The target is UPF0235 protein XU11_C0003G0009 from unclassified Candidatus Dadabacteria, possibly a single domain of it: MSYSKEESEVTIEVQVQPKSSCDEIFGLQNGRFKVKVTAPPEDGKANERLIELIARALGVSKSYVKIVRGETSRIKILKIKGVDRDKLDSFMRRFTN

The starting design is a 90-residue minibinder: SLDEEFDAFFAEYAGERFRLFRGDLRRLAREYILAEEFDEDALMAEQRELAEEFVAGLPEGERDRGYQDFTELYVKFVDFIEEARARRRQ

Predicted structure:
């Protein structure tokens, strides 16, 4: 894969709705991704589904997605390895109205 | 002092781009470093208001990137606050 290059890393802010009917990134509003997860908030279940959903959406391993702030809050900040700024910009444009 | 620690943080991580927010960030740092309990939800709400103000000063095409940049600064800012709190509670 990479030839001795360090991996890119980006930071995103998300707002999570647990106990939803689906797992979905459904919007970007004022710099914050709006995310639904089916799992309840208790015992880190919503967090695990969030990590899985973000990793899948950005095409990276789950181990590359970390919650760095807001572990117990519905508003969270994630760091994501393996994603550069251009990729994140393209991704955000999919949700910009 | 707390102000000197903040000035070093600000020079290293915020710099000229965020100069207009130095006073606000210093006020928040002092408040949250000295608070008995660290209310992260409250701090995140305060940061959100500043981020909105920062972005409002940017061209529309730069606003998504602006939120991103302010969020990156915020993570460093919270790290700074937690570190400063830890030093004072040894």
């Amino acid at each position: 894969m990479s030839y001795s290059k360090e991996e890119s890393e980006v930071t995103i802010e998300v707002q999570v709705q647990p106990k939803s009917s689906c797992d979905e990134i459904f919007g970007l509003q004022n710099g914050r991704f709006k995310v639904k997860v089916t799992a309840p908030p208790e015992d880190g279940k919503a967090n695990e589904r969030l990590i899985e959903l973000i990793a899948r959406a950005l095409g990276v391993s789950k181990s590359y997605v970390k919650i760095v702030r807001g572990e117990t809050s519905r508003i969270k900040i994630l760091k994501i390895k393996g994603v550069d700024r251009d990729k994140l910009d393209s991704f955000m444009r999919r949700f910009t109205n | 002092s707390l102000d000197e620690e903040f000035d070093a943080f600000f020079a290293e991580y915020a710099g000229e781009r965020f100069r207009l927010f130095r006073g606000d960030l210093r006020r928040l740092a002092r408040e949250y470093i000295l608070a008995e309990e660290f209310d992260e939800d409250a701090l995140m709400a305060e940061q959100r208001e500043l981020a909105e103000e920062f972005v409002a000063g940017l061209p529309e095409g730069e606003r998504d990137r602006g939120y991103q940049d302010f969020t990156e600064l915020y993570v460093k800012f919270v790290d700074f606050i937690e570190e400063a709190r830890a030093r004072r509670r040894q």

The binder's third and fourth helices face a site of strands, loops and a helix. On the target, the strands present Ile75 and Ile77 among the charged Glu13, Arg32 and Arg69, the loops contribute Asn30, Gly31 and Gly70, and the helix carries Arg85, Leu88 and Met92. All structures and binding effects here come from computation, not measurement.

Each step changes the parent, meaning the best design so far. Residues belong to the binder unless assigned to the target.

Problem 1. After p.Arg48Tyr/p.Tyr67Phe/p.Tyr74Lys, is the binder predicted to bind more or less avidly?

Solution. Far less avidly, it seems, and the variant cannot be placed reliably on the target. In the parent, Arg48 forms a salt bridge with target Glu13 and a hydrogen bond to the backbone of target Asn30. Tyr67 rests on the target's Asn30–Gly31 loop, and Tyr74 on target Ile77. Losing the salt bridge or putting a charge beside that isoleucine could each be costly, but this step cannot separate them. The parent stays.

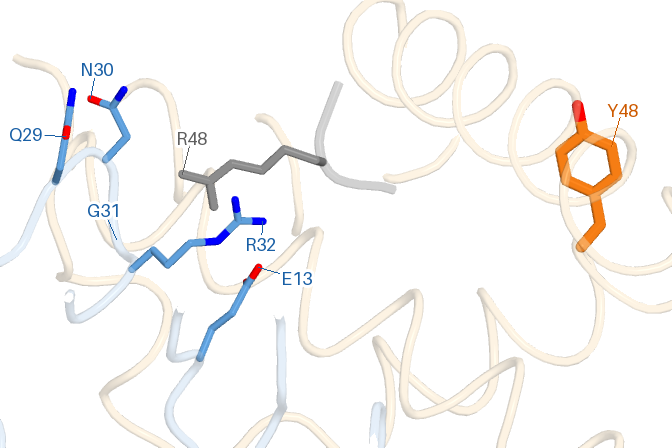
The p.Arg48Tyr change, laid onto the parent's pose near target Glu13, Asn30 and Arg32, with the old side chain gray, the new one orange and target residues blue. Only one of the repeated predictions is pictured each time, with dashes for its possible hydrogen bonds; the text counts only contacts that most of the models share.

Problem 2. Does p.Glu40Lys/p.Asp64Ile make the modelled binder stickier?

Solution. No, it is predicted to be much less sticky, with no dependable binding arrangement. Glu40, in helix 3, had hydrogen-bonded to the backbone of target Gly70, while Asp64, in helix 4, lay against target Met92. Isoleucine seems a reasonable neighbour for methionine, so suspicion falls on the lysine, which brings positive charge near target Arg69. Neither change is kept.

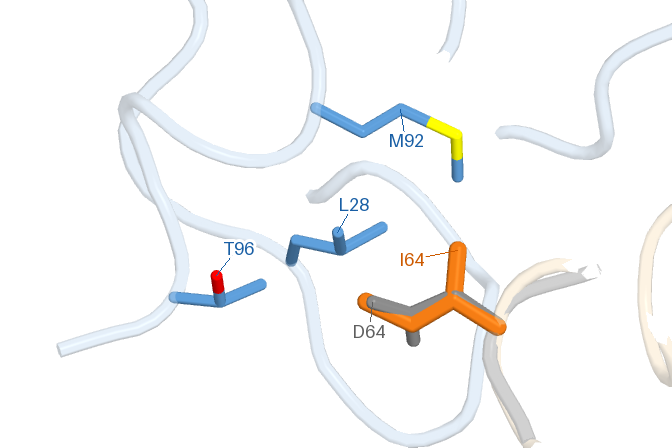
The p.Asp64Ile change with target Leu28, Met92 and Thr96.

Problem 3. Is the p.Gly61Ser/p.Asp64Leu/p.Asp69Ser variant expected to hold onto the target as well as before?

Solution. Yes, and even better, by prediction. Leu64 keeps the contact with target Met92 and also reaches target Leu28, plausibly because a nonpolar side chain suits this greasy patch better than a carboxylate. Position 61 has no lasting contact before or after. The gain comes even though Ser69 gives up the salt bridge to target Arg85 and Lys76 now sits near the like-charged target Lys79. All three changes enter the parent.

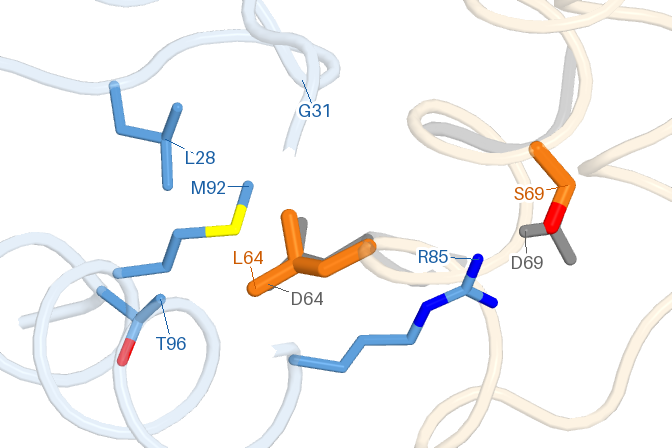
The p.Asp64Leu/p.Asp69Ser changes with target Leu28, Arg85 and Met92.

Problem 4. After p.Glu40Lys/p.Leu64Ala/p.Arg65Pro, is predicted binding more or less avid?

Solution. Much less avid, and the binder's position becomes uncertain. In this parent, Glu40 pairs with target Arg69, Leu64 covers target Leu28 and Met92, and Arg65 pairs with target Asp89. The variant reverses the first charge, shortens the leucine and puts proline into helix 4, where it cannot donate a backbone hydrogen bond. Any of these could hurt, and all are discarded.

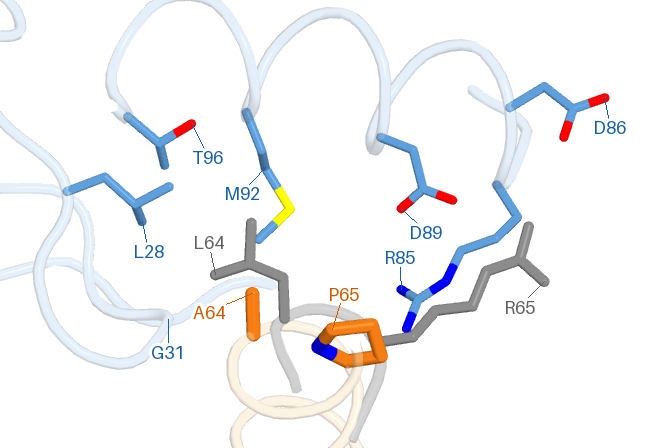
The p.Arg65Pro/p.Leu64Ala changes with target Leu28, Arg85, Asp89 and Met92.

Problem 5. Does p.Glu40Leu/p.Glu82Leu make the binder stickier in the model?

Solution. No, far less sticky, and no convincing complex emerges. Both glutamates had formed salt bridges with target Arg69, one from helix 3 and the other from helix 4. Leucine cannot balance a charge, so the result suggests that this arginine needs acidic partners, without showing which matters more. The parent keeps both glutamates.

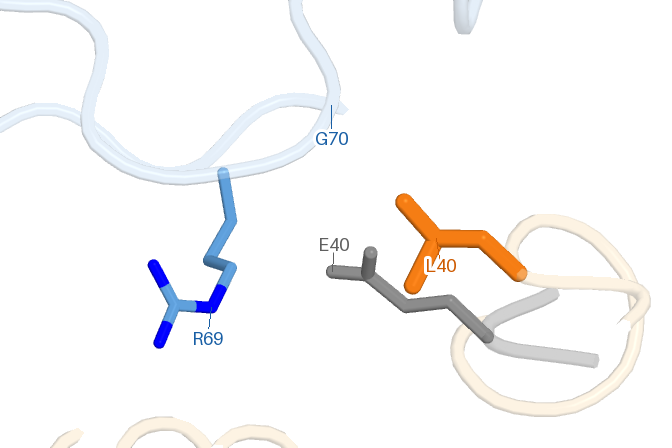
The p.Glu40Leu change with target Arg69 and Gly70.

Problem 6. Does the p.Tyr67Trp/p.Val78Ala variant still hold on as well in the prediction?

Solution. Yes, it is computed to hold on better. Trp67 lies on target Asn30 and Gly31 as the tyrosine did, and its broader ring may cover more of the backbone that glycine leaves exposed. Ala78, like the valine, touches target Arg69. Elsewhere, Asp41 gains a hydrogen bond to target Ser73, and Leu64 loses touch with target Leu28. Neither change can be credited alone, and both are carried forward.

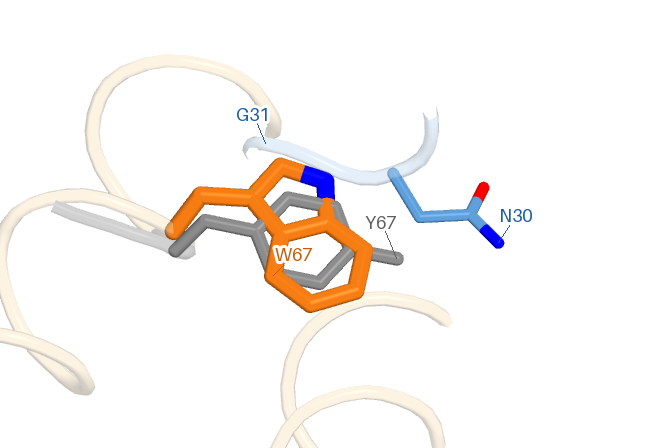
The p.Tyr67Trp change with target Asn30 and Gly31.

Problem 7. After p.Met44Ala, does the modelled binder bind more or less avidly?

Solution. Less avidly, it seems. Met44 reaches from helix 3 to target Ile75 and Ile77, whereas alanine makes no consistent contact. Since this is the only change, the loss probably reflects nonpolar surface left uncovered on the target's strand. The parent retains methionine.

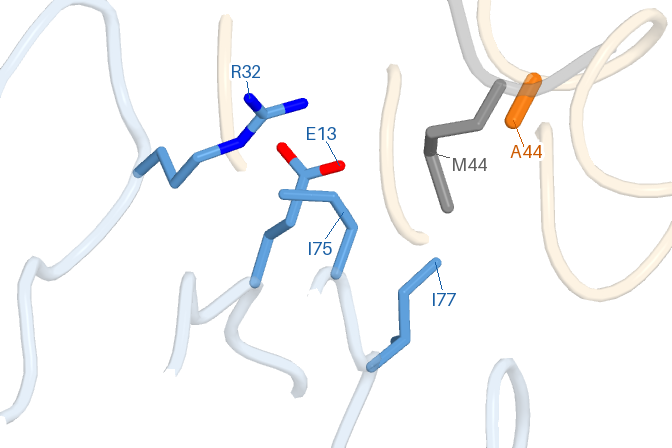
The p.Met44Ala change with target Ile75 and Ile77.

Problem 8. Is p.Phe38Gln/p.Glu40His/p.Asp79Gln predicted to make the binder stickier?

Solution. No, much less sticky, and the model finds no trustworthy way to seat it. Phe38, in a loop, had only grazed target Arg69, but Glu40 and Asp79 both formed salt bridges with it, and Glu40 also bonded to the backbone of target Gly70. Histidine and glutamine are polar without being negative, which suggests that polarity alone is not enough here. The variant is dropped.

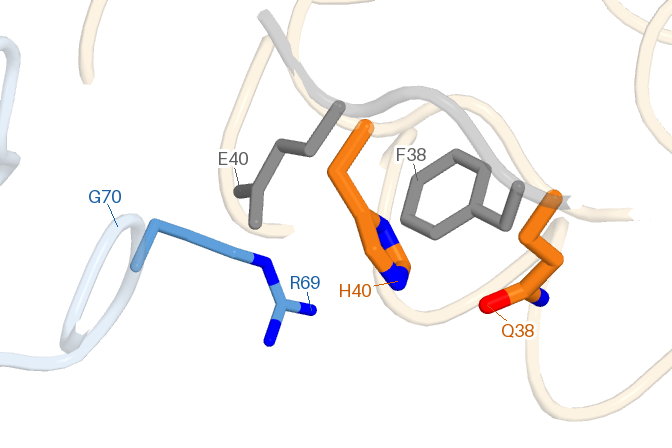
The p.Glu40His/p.Phe38Gln changes with target Arg69 and Gly70.

Problem 9. Should the p.Glu40Ala/p.Gln68Leu/p.Val75Met variant hold on as well as its parent, according to the model?

Solution. No, its predicted hold is far weaker, and its placement is unresolved. Alanine cannot make Glu40's bonds to target Arg69 and Gly70. Gln68 had leaned on target Leu88 and Met92, and Val75 had nestled among target Val68, Arg69 and Ile77. Methionine might crowd that spot, but with Glu40 also gone, neither helix 4 change can be judged separately. The parent stands.

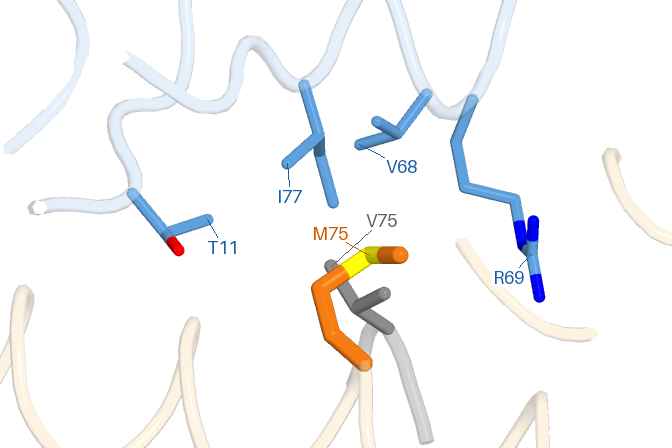
The p.Val75Met change with target Val68, Arg69 and Ile77.

Problem 10. After p.Asp41His/p.Arg65Asp, is binding expected to be more or less avid?

Solution. Less avid, the model suggests. His41 still touches target Ser73 but loses the hydrogen bond. Arg65 had paired with target Asp86 and Asp89 while lying close to the like-charged target Arg85. Asp65 pairs with that arginine instead, and Gln68 gains contacts with it and with the backbone of target Thr11. These gains apparently fail to repay the lost bonds, so neither change is kept.

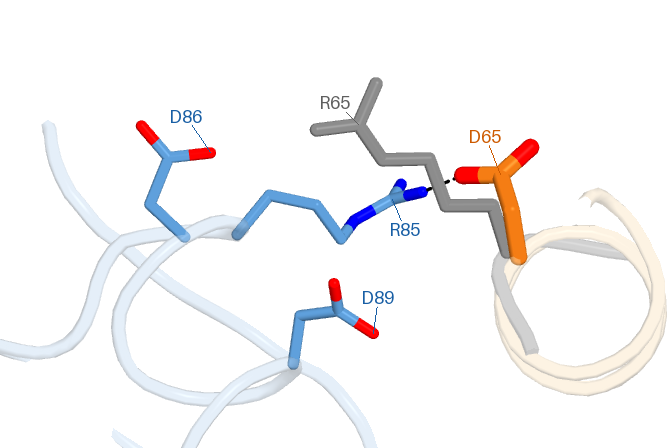
The p.Arg65Asp change with target Arg85, Asp86 and Asp89.

Problem 11. Does p.Met44Leu/p.Glu52Ala/p.Glu53Ala make for a stickier binder in the prediction?

Solution. Yes, it is predicted to be stickier. Leu44 keeps the contact with target Ile75, though not with target Ile77, and Arg48 now lies snugly against target Glu13. Glu52 had only brushed target Asn30, and Glu53 and the new alanines have no regular partner. Leucine may keep the useful bulk that alanine lacked at 44, while the alanines may stabilize helix 3, but the contacts leave the cause open. All three changes join the parent.

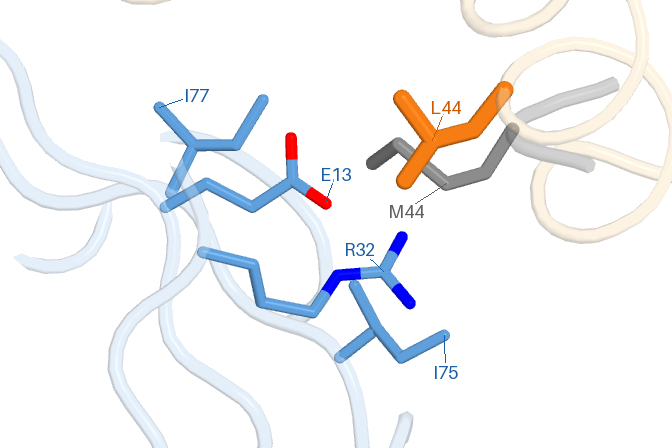
The p.Met44Leu change with target Glu13, Ile75 and Ile77.

Problem 12. Does the modelled p.Ala78Asp variant hold on as well as before?

Solution. No, it is expected to hold on far less well. Asp78 keeps alanine's contact with target Arg69 and adds a salt bridge, but Glu40 loses its own bridge to that arginine. With Asp79 and Glu82 already nearby, another acid probably crowds the negative charges and competes for the same partner. A new salt bridge is therefore not necessarily a net gain. Alanine stays.

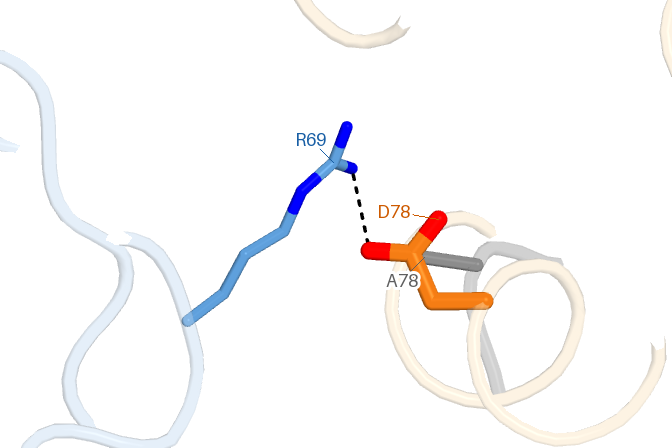
The p.Ala78Asp change with target Arg69.

Problem 13. After p.Glu40Asp/p.Ser61Tyr/p.Tyr74Arg, is the binder computed to bind more or less avidly?

Solution. Far less avidly, it seems. Asp40 keeps the charge but is shorter, and it only skims target Arg69 and Gly70, forming no salt bridge. Tyr61, like the serine, hardly meets target Arg93. Arg74 trades the contact with target Ile77 for a salt bridge to target Glu13, while Leu44 slips off target Ile75 and Arg48 fits less closely against target Glu13. Both the shorter acid and the lost ring may contribute. The parent is unchanged.

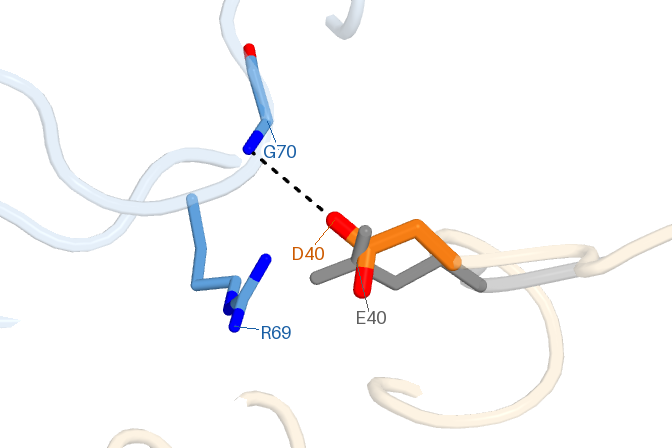
The p.Glu40Asp change with target Arg69 and Gly70.

Problem 14. Does p.Tyr74Asn raise the binder's predicted stickiness?

Solution. No, it lowers it sharply. Tyrosine had covered target Ile77, whereas the small, polar asparagine finds no stable partner. Glu72 gains a contact with target Thr11, but Leu44 again leaves target Ile75 and Arg48 loosens against target Glu13. Because this change stands alone, it suggests that Tyr74 both covers the strand and supports its helix 3 neighbours. Tyrosine is retained.

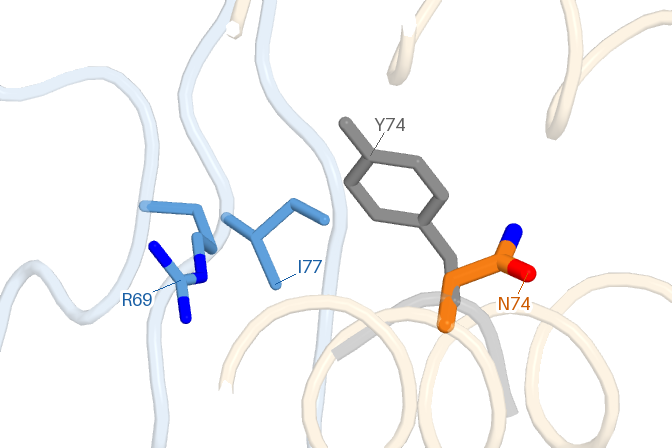
The p.Tyr74Asn change with target Arg69 and Ile77.

Problem 15. Is the p.Phe21Glu variant predicted to keep its hold on the target?

Solution. Yes, and to improve it. Position 21 lies in a loop and has no persistent contact with the target as either residue. Elsewhere, Thr71 gains contacts with target Thr11 and Ile12, and Lys76 is no longer close to target Lys79. The effect seems indirect, and the contacts do not show how it arises. Glu21 enters the parent.

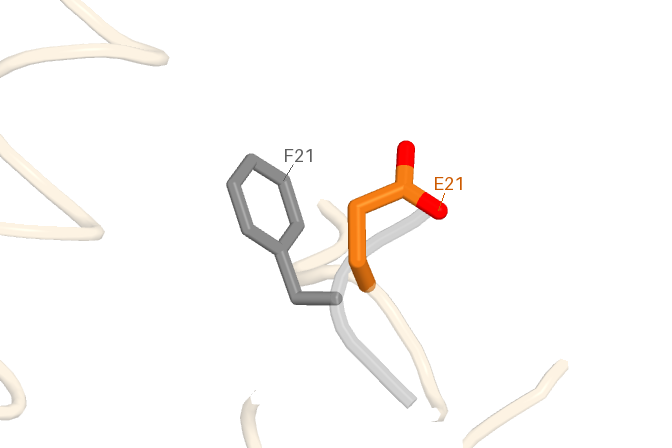
The p.Phe21Glu change, with no target residue close enough to be drawn.

Problem 16. After p.Arg48Leu/p.Tyr74Trp, does the model show more or less avid binding?

Solution. Much less avid, it seems. Leu48 merely touches target Asn30, giving up arginine's hydrogen bond there and its salt bridge to target Glu13. Trp74, though aromatic, does not keep the contact with target Ile77. New hydrogen bonds from Glu40, the Leu44 backbone and Gln47 to target Gly70, Arg32 and Glu13, respectively, apparently do not compensate, and Leu64 also loses target Thr96. Either change could be responsible, and both are discarded.

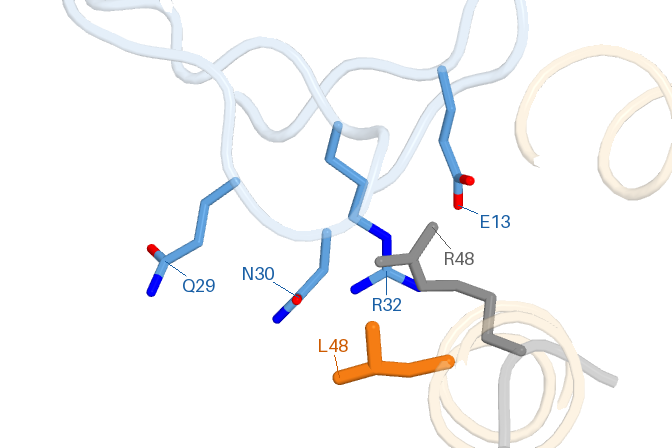
The p.Arg48Leu change with target Glu13, Asn30 and Arg32.

The best design overall comes from step 15 and also carries the changes of steps 3, 6 and 11. It is predicted to bind far better than the start, with a confidently modelled interface.

Its sequence is: SLDEEFDAFFAEYAGERFRLERGDLRRLAREYILAEEFDEDALLAEQRELAAAFVAGLPESERLRGWQSFTELYVKFADFIEEARARRRQ

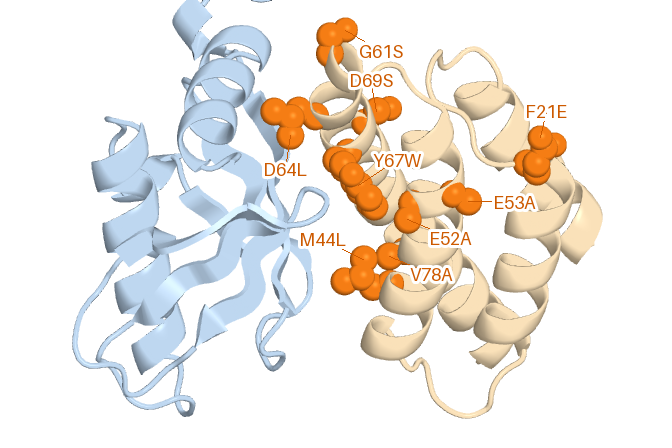
The whole final complex, with the target pale blue, the binder pale orange and side chains that differ from the start as orange spheres.

What does this target want? Around target Arg69, the predictions favor acids at 40, 79 and 82, with a small, uncharged residue at 78. Position 40 appears to need glutamate's reach as well as its charge: every variant replacing it fares far worse, although each carries other changes too. The favored designs also keep Arg48 facing target Glu13 and Asn30, Arg65 facing target Asp86 and Asp89, Glu72 facing target Arg85, and Asp41 bonded to target Ser73.

Over the target's Ile75 and Ile77, the predictions favor leucine or methionine at 44 and tyrosine at 74, with Thr71 and Val75 alongside. Leucine at 64 against target Met92 and tryptophan at 67 over the target's Asn30–Gly31 loop belong to favored combinations, though neither is tested alone. The predictions argue against shrinking 44 to alanine, replacing Tyr74, stripping acids from around target Arg69, or adding one at 78 that competes with those already there.